A binder for this site on the Tomitella YbaB/EbfC DNA-binding family protein has to grip a surface with few large hydrophobic side chains. Its strands and loops offer mostly small polar residues and carboxylates, while a neighboring helix places acidic and basic groups side by side.

The target sequence is: MADQGMTVESGDGMAAAVESAWTQVERLRGCAEQMRAAVGTGSSADGSVEAEVDGLGMPAALRLHEEVRALRGPELGARVVEAFAAASHDLARRHRAVQVELGLA

The starting nanobody (VHH) is: QVQLVETGGGLVQTGGSLRLSCKASGRTSDTKIMGWFRQAPGKERDFVAKIYWRGGRTTYADSVKGRFTISRDNASNMVYLLMNNLKPEDTAVYYCAAGEGPFSRFESPEDADYWGQGTQVTVSS

In silico complex, binder last:
């Protein structure tokens, strides 16, 4: 019989819903932390320039190999852009993998 | 669409040499990088070597540096792996791989867009 206007399922359902919500919050927090710690890496198509971006997508490293000495400025600039674009794509892939691993995707 | 076919595997004695070939049928300028991976029984597929098609720049796993040489032939769309001074731990199925999209380092299996069927290399003591 109901007590004080509240059913057993009402109280049990609320407690289960709150517990489920807190579990989801913890997964999202863990996901965000891992995504911020990730590093994306990439290179130009010819391999002459390599780049890294941090977990927020900001440039973190740039490496120019010997082959760049034969490039003119605009060509080198294009390689740098290409390398960072590849690094950003890699970061996105790693971010997706974290989301899948933690059950969020 | 790129199709990769490896040849040249076989049985060889320790200290011997072997040359693997990979024919990349249907390769276009979109194929920026090619390489070799290997898988020993019960292990994950591991990076061996890569070559950037346009610049010819090569990179090797530490365990094979100085012994293995990757090369390419633009005219025939072939990639080769010359393996010298082979050791029993080099025993594995060797896979040719290719990448078309924006590149990560191409040193993990998930970085490859295309795979060959593999060729067995067995190095006897």

All structures and binding outcomes here are a model's in silico predictions, with nothing measured. Numbering runs sequentially along each chain rather than by an antibody scheme. Each variant is made from, and compared with, the best design so far, called the incumbent.

The first replacement is R54G in CDR2, where the binder's Arg54 rests against target Asp46, close to the like charge of target Arg79. The variant underperforms in silico, and the model cannot place it reliably. Removing the charge is evidently not enough, perhaps because glycine also gives up packing and loosens the loop.

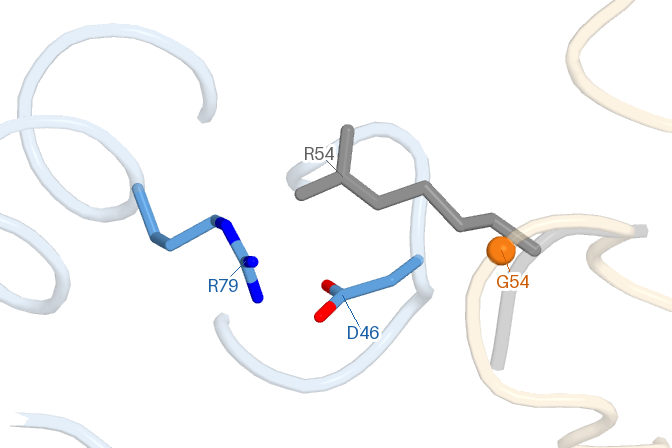
R54G beside target Asp46 and Arg79, with the old side chain gray, the new one orange and target residues blue. Only one of the repeated predictions is pictured each time, with dashes for its possible hydrogen bonds; the text counts only contacts that most of the models share.

F103Y adds a hydroxyl to a CDR3 ring that lies against target Ala45. The prediction is essentially unchanged, so phenylalanine stays. Tyrosine also reaches target Ser44, Glu82 and Ala86, and salt bridges appear elsewhere, but binder Arg54 and Pro102 lose some packing. The gains and losses may cancel.

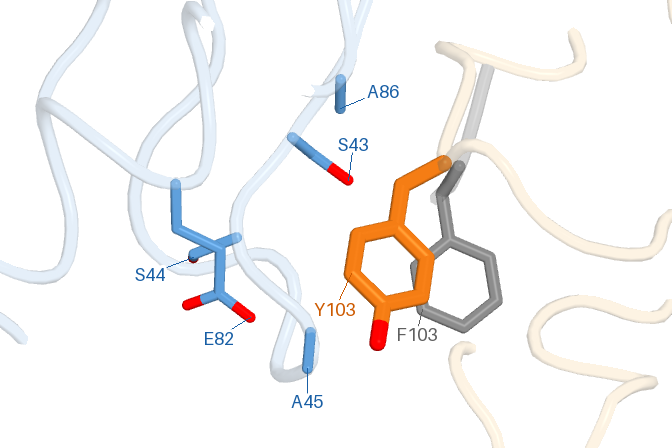
F103Y with target Ser43, Ser44, Ala45, Glu82 and Ala86.

Y52N replaces a CDR2 tyrosine that hydrogen-bonds to target Ser43 and covers Ser43, Asp46 and Gly47. This is predicted to weaken binding, and no dependable binding mode emerges. Asparagine can still form hydrogen bonds, but probably lacks the reach and flat surface that suit this loop.

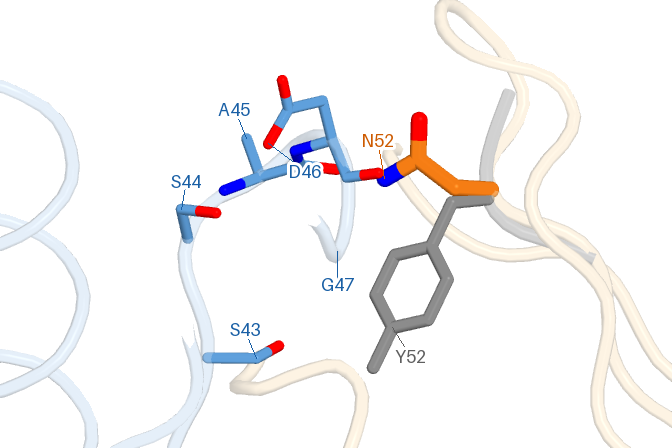
Y52N laid onto the incumbent's pose, with target Ser43 through Gly47.

Y52G, R105N and E107Y come together. Besides the same tyrosine, they replace binder Arg105, which touches target Thr41 and pairs with Glu52 near Arg63, and binder Glu107, which has no steady partner. The variant comes out behind in the prediction, with its placement uncertain. Losing the Tyr52 ring could contribute, but the effects cannot be separated.

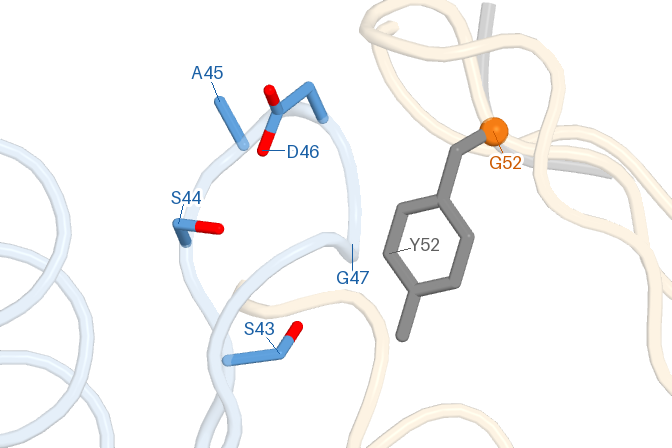
Y52G laid onto the incumbent's pose, with target Ser43 through Gly47.

Another variant combines R57N, P102I and S104Y. Binder Arg57 lies on target Gly47 and His65, hydrogen-bonding to the histidine. On the target helix, binder Pro102 meets Ala86 and His89, and binder Ser104 meets Asp90. The modelled interface deteriorates. With two patches altered and no trustworthy structure, no single replacement can be blamed.

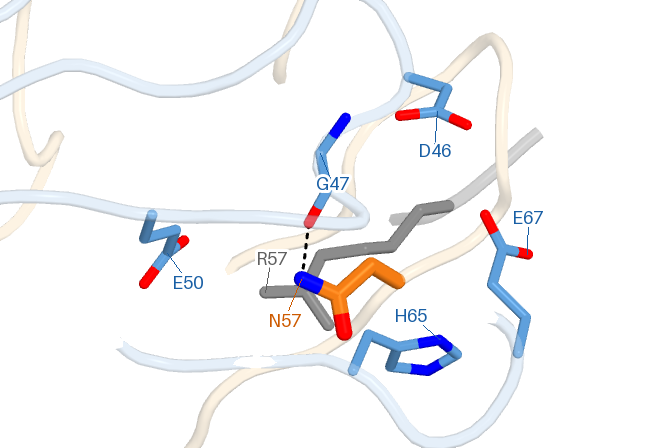
R57N with target Asp46, Gly47, Glu50, His65 and Glu67.

R54I, E100D and R105Y replace the arginines on target Asp46 and Glu52, each of which sits near a target arginine, and shorten a CDR3 glutamate with no steady contact. This variant outperforms the incumbent in silico by a wide margin, and all three replacements are carried forward.

Binder Ile54 keeps the packing on target Asp46 without bringing a charge near Arg79. Binder Tyr105 spreads over target Thr41, Gly42, Glu50 and Glu52, with a backbone hydrogen bond to Thr41 and another hydrogen bond to Glu52. Binder Asp100 has no steady contact, while Asp111 gains a salt bridge to target Arg94. Less repulsion and broader packing plausibly outweigh the lost Glu52 salt bridge, though this comparison cannot divide the credit.

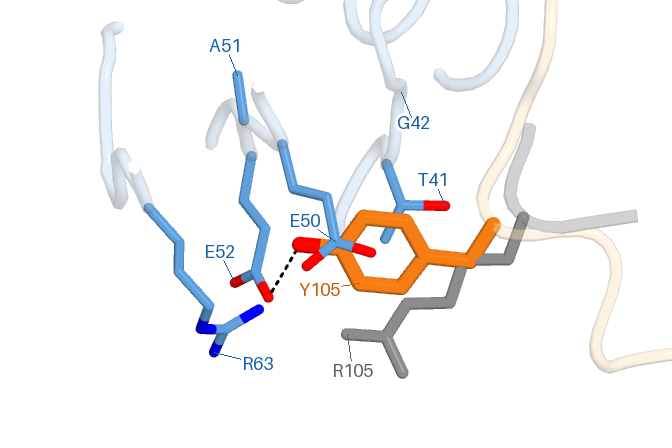
R105Y with target Thr41, Gly42, Glu50, Ala51, Glu52 and Arg63.

I54R, S104G and Y105P alter the residues that meet target Asp46, Asp90 and the strands, respectively. The variant falls far behind in the prediction. Binder Arg54 is again near target Arg79, and binder Gly104 and Pro105 only graze target Thr41 and Asp90. Salt bridges to target Glu67 and Arg94 also disappear. Proline has neither an aromatic ring nor a backbone NH, which likely makes it a poor partner for the strands.

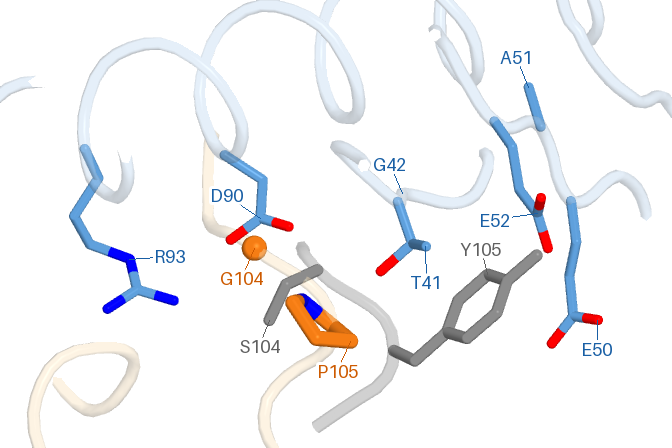
Y105P and S104G with target Thr41, Gly42, Glu50, Ala51, Glu52, Asp90 and Arg93.

I54R alone exchanges the isoleucine on target Asp46 for the original arginine. The modelled interface deteriorates, though less than with the triple replacement. Arginine still touches Asp46 but approaches target Arg79, and binder Asp111 loses its bridge to target Arg94. This isolates a benefit of isoleucine. Taken with the glycine result, it suggests that position 54 needs some bulk without positive charge.

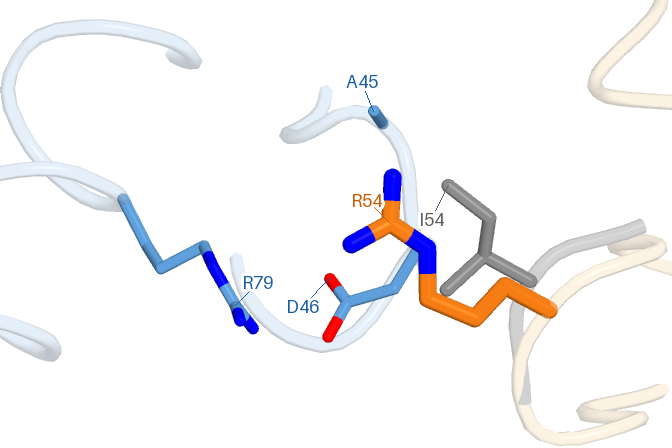
I54R with target Ala45, Asp46 and Arg79.

F103S removes the ring that contacts target Ala45, at a position whose backbone now hydrogen-bonds to the backbone of target Ser43. The replacement is predicted to strengthen binding and joins the incumbent. Serine keeps the backbone bond and loses the Ala45 packing, so the contacts do not explain the gain.

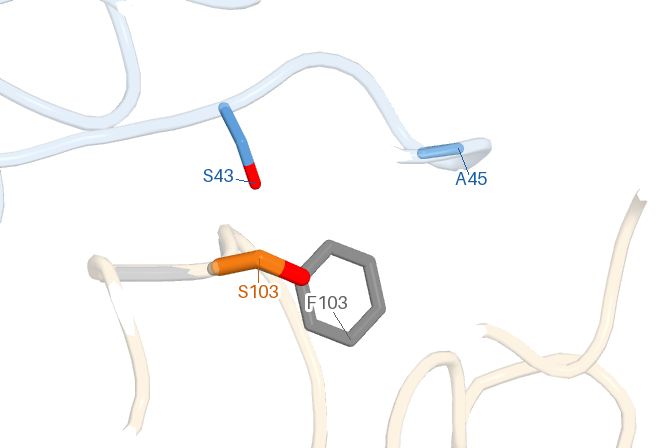
F103S with target Ser43 and Ala45.

S104N lengthens the small polar side chain against target Asp90. The variant comes out about level in the prediction, and serine is retained. Asparagine adds a hydrogen bond to Asp90, but that bond may only repay the cost of taking both groups away from water.

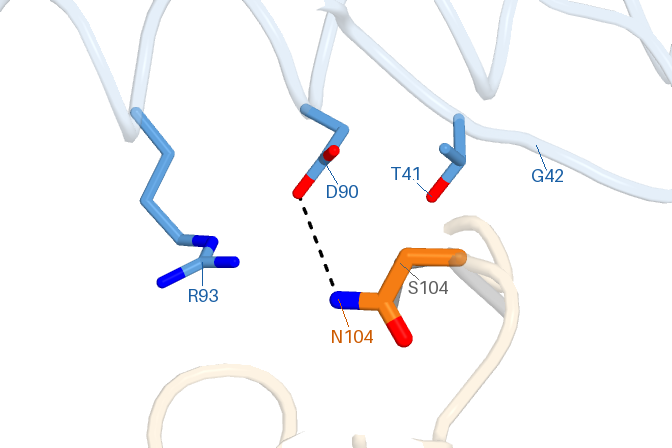
S104N with target Thr41, Gly42, Asp90 and Arg93.

S103A and D111N change the serine backbone-bonded to target Ser43 and the aspartate that bridges target Arg93 and Arg94, near Asp90. The pair underperforms badly in silico, leaving no reliable pose. Since alanine can make the same backbone bond, neutralizing binder Asp111 is the likelier cause, although it is not tested alone.

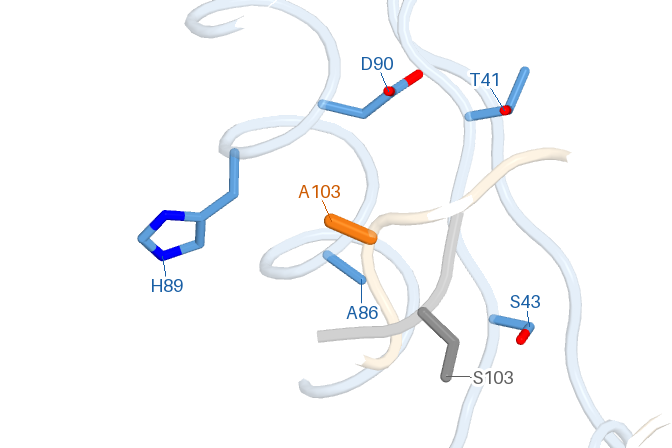
S103A with target Thr41, Ser43, Ala86, His89 and Asp90.

Y52W, S104G and E110S affect the tyrosine on the target loop, the serine on target Asp90, and a glutamate with a backbone hydrogen bond to target Arg93 and a salt bridge to Arg94. Predicted binding weakens greatly. Binder Trp52 covers the loop but lacks the hydrogen bond to target Ser43, and binder Ser110 hardly reaches Arg93. Binder Gly104 and Pro102 form backbone bonds to target Thr41 and Ser43, respectively, while Pro102 leaves the helix. CDR3 seems to shift toward the strand at the expense of its helix contacts.

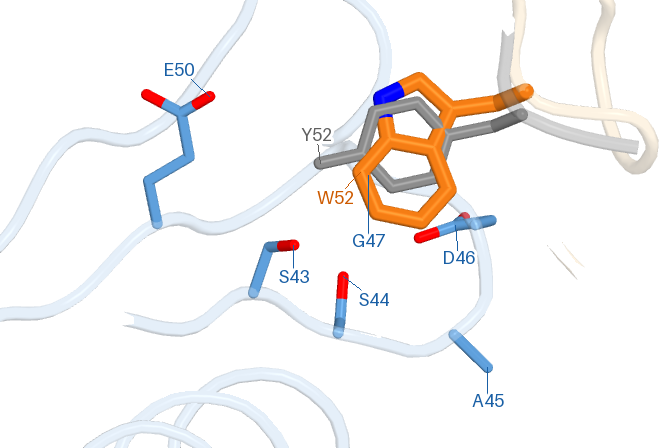
Y52W with target Ser43 through Gly47 and Glu50.

Y52S, S103M and Y105P replace the tyrosines on the target's loop and strands, along with the serine paired to target Ser43. The modelled interface deteriorates sharply, and the model settles on no convincing arrangement. Losing both rings is a plausible cause, so little can be concluded about methionine.

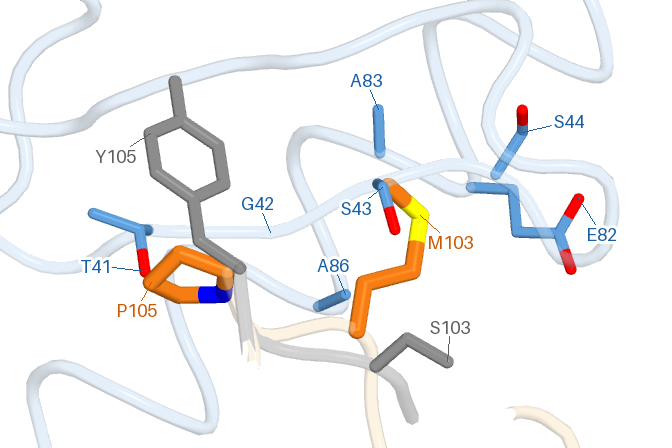
Y105P and S103M laid onto the incumbent's pose, with target Thr41 through Ser44, Glu82, Ala83 and Ala86.

With Y105T and D111W, the tyrosine on the target strands shrinks, and the aspartate facing target Arg93 and Arg94 becomes large and neutral. This variant comes out far behind in the prediction and cannot be positioned with confidence. Threonine probably cannot span the strands, and tryptophan cannot form salt bridges. Either loss could be responsible.

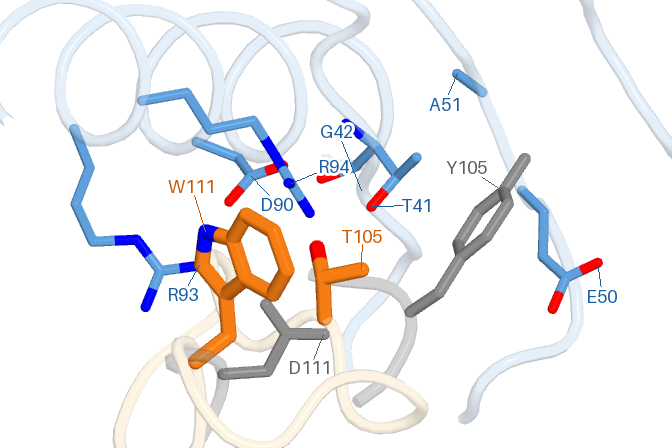
Y105T and D111W laid onto the incumbent's pose, with target Thr41, Gly42, Glu50, Ala51, Asp90, Arg93 and Arg94.

G99Q and S103L change a CDR3 glycine with no steady contact and the serine bonded to target Ser43. The modelled interface improves, and both replacements enter the incumbent. Binder Leu103 keeps the backbone bond and touches target Ala45. Binder Tyr105 gains packing on target Ala51, while binder Tyr52 loses its packing on Ser43. Reaching Ala45 cannot be the whole explanation, because phenylalanine also reaches it and ranks below serine. Leucine may fit more comfortably, or binder Gln99, which has no steady contact either, may stiffen the loop.

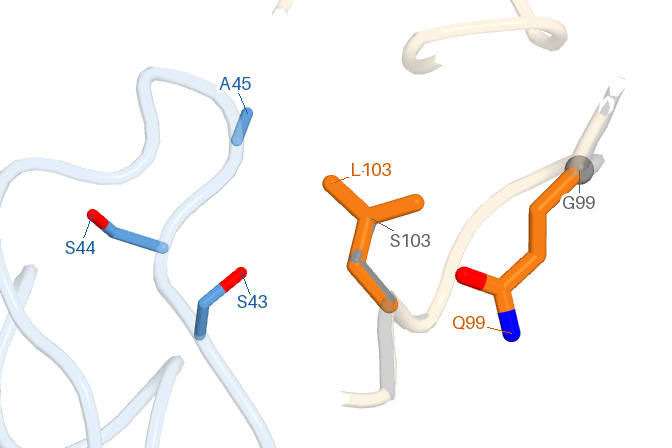
S103L and G99Q with target Ser43, Ser44 and Ala45.

P102E replaces the proline against target Ala86 and His89. The variant underperforms in silico. Glutamate touches the same residues, so the contacts offer no clear reason. Proline may help hold CDR3 in shape, or a carboxylate may be costly to desolvate here.

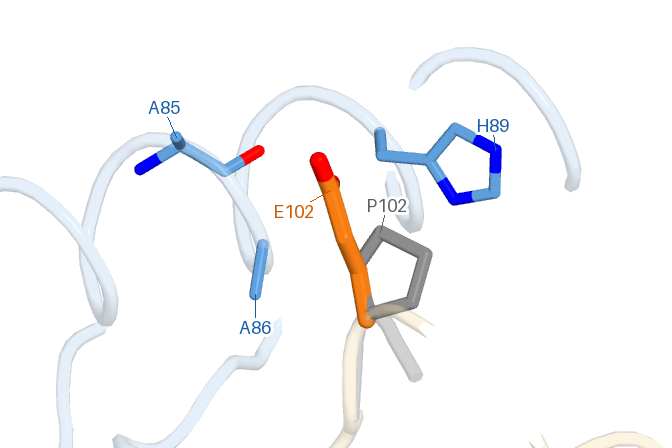
P102E with target Ala85, Ala86 and His89.

R57P and L103S remove the arginine that contacts target Gly47 and His65 and now pairs with Glu67, together with the leucine on target Ala45. The combination is predicted to weaken binding. Binder Pro57 keeps the packing but loses the hydrogen bond and salt bridge, and Ser103 keeps only its backbone bond. A new bridge from binder Lys50 to target Glu50 apparently does not compensate, perhaps because binder Glu107 also approaches that carboxylate.

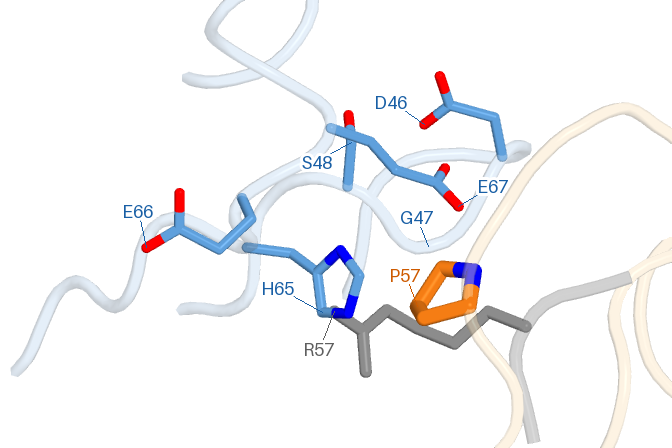
R57P with target Asp46, Gly47, Ser48, His65, Glu66 and Glu67.

Y52P, I54L and Y105F change the ring on target Asp46 and Gly47, the isoleucine on Asp46, and the strand-covering tyrosine that hydrogen-bonds to target Thr41, Ala51 and Glu52. The variant underperforms heavily in silico, with no credible docked structure. Proline may distort CDR2 and phenylalanine lacks the hydrogen-bonding hydroxyl, but their separate costs, and any effect of leucine, are unknown.

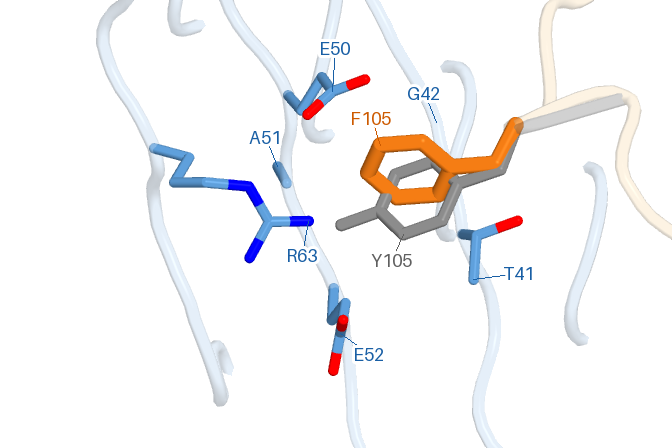
Y105F laid onto the incumbent's pose, with target Thr41, Gly42, Glu50, Ala51, Glu52 and Arg63.

The best design overall carries R54I, G99Q, E100D, F103L and R105Y. It comes out far ahead of the starting nanobody in the prediction, with a confidently modelled interface.

Its sequence is: QVQLVETGGGLVQTGGSLRLSCKASGRTSDTKIMGWFRQAPGKERDFVAKIYWIGGRTTYADSVKGRFTISRDNASNMVYLLMNNLKPEDTAVYYCAAQDGPLSYFESPEDADYWGQGTQVTVSS

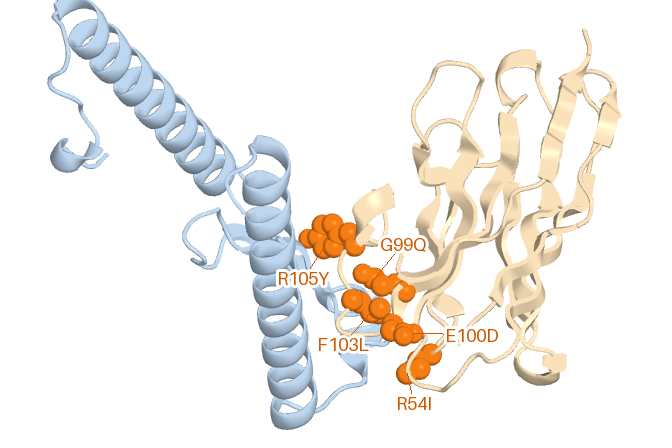
The final complex, with the target pale blue, the binder pale orange and the side chains that differ from the start as orange spheres.

For this target, the predictions favor a binder that lays tyrosines over small, polar surface residues: Tyr52 on the target's Asp46–Gly47 loop, and Tyr105 across the strands, where it combines packing with hydrogen bonds. Every variant that removes either one falls behind, although only position 52 is tested alone. Binder Pro102 is preferred to glutamate against the helix. At position 103, serine and leucine both keep the backbone bond to target Ser43, with leucine ahead when accompanied by Gln99, and no aromatic ring is needed. Position 104 accepts serine or asparagine.

The predictions also favor matching each charge to its whole neighborhood. That means uncharged isoleucine at binder position 54, where target Arg79 lies near Asp46, and, on the evidence of combined replacements, arginine at 57 for target His65 and Glu67 and acidic residues at 110 and 111 for target Arg93 and Arg94. They argue against positive charges beside the target's arginines, against cutting contact residues down to glycine, and against introducing proline where a residue supplies hydrogen bonds or broad packing.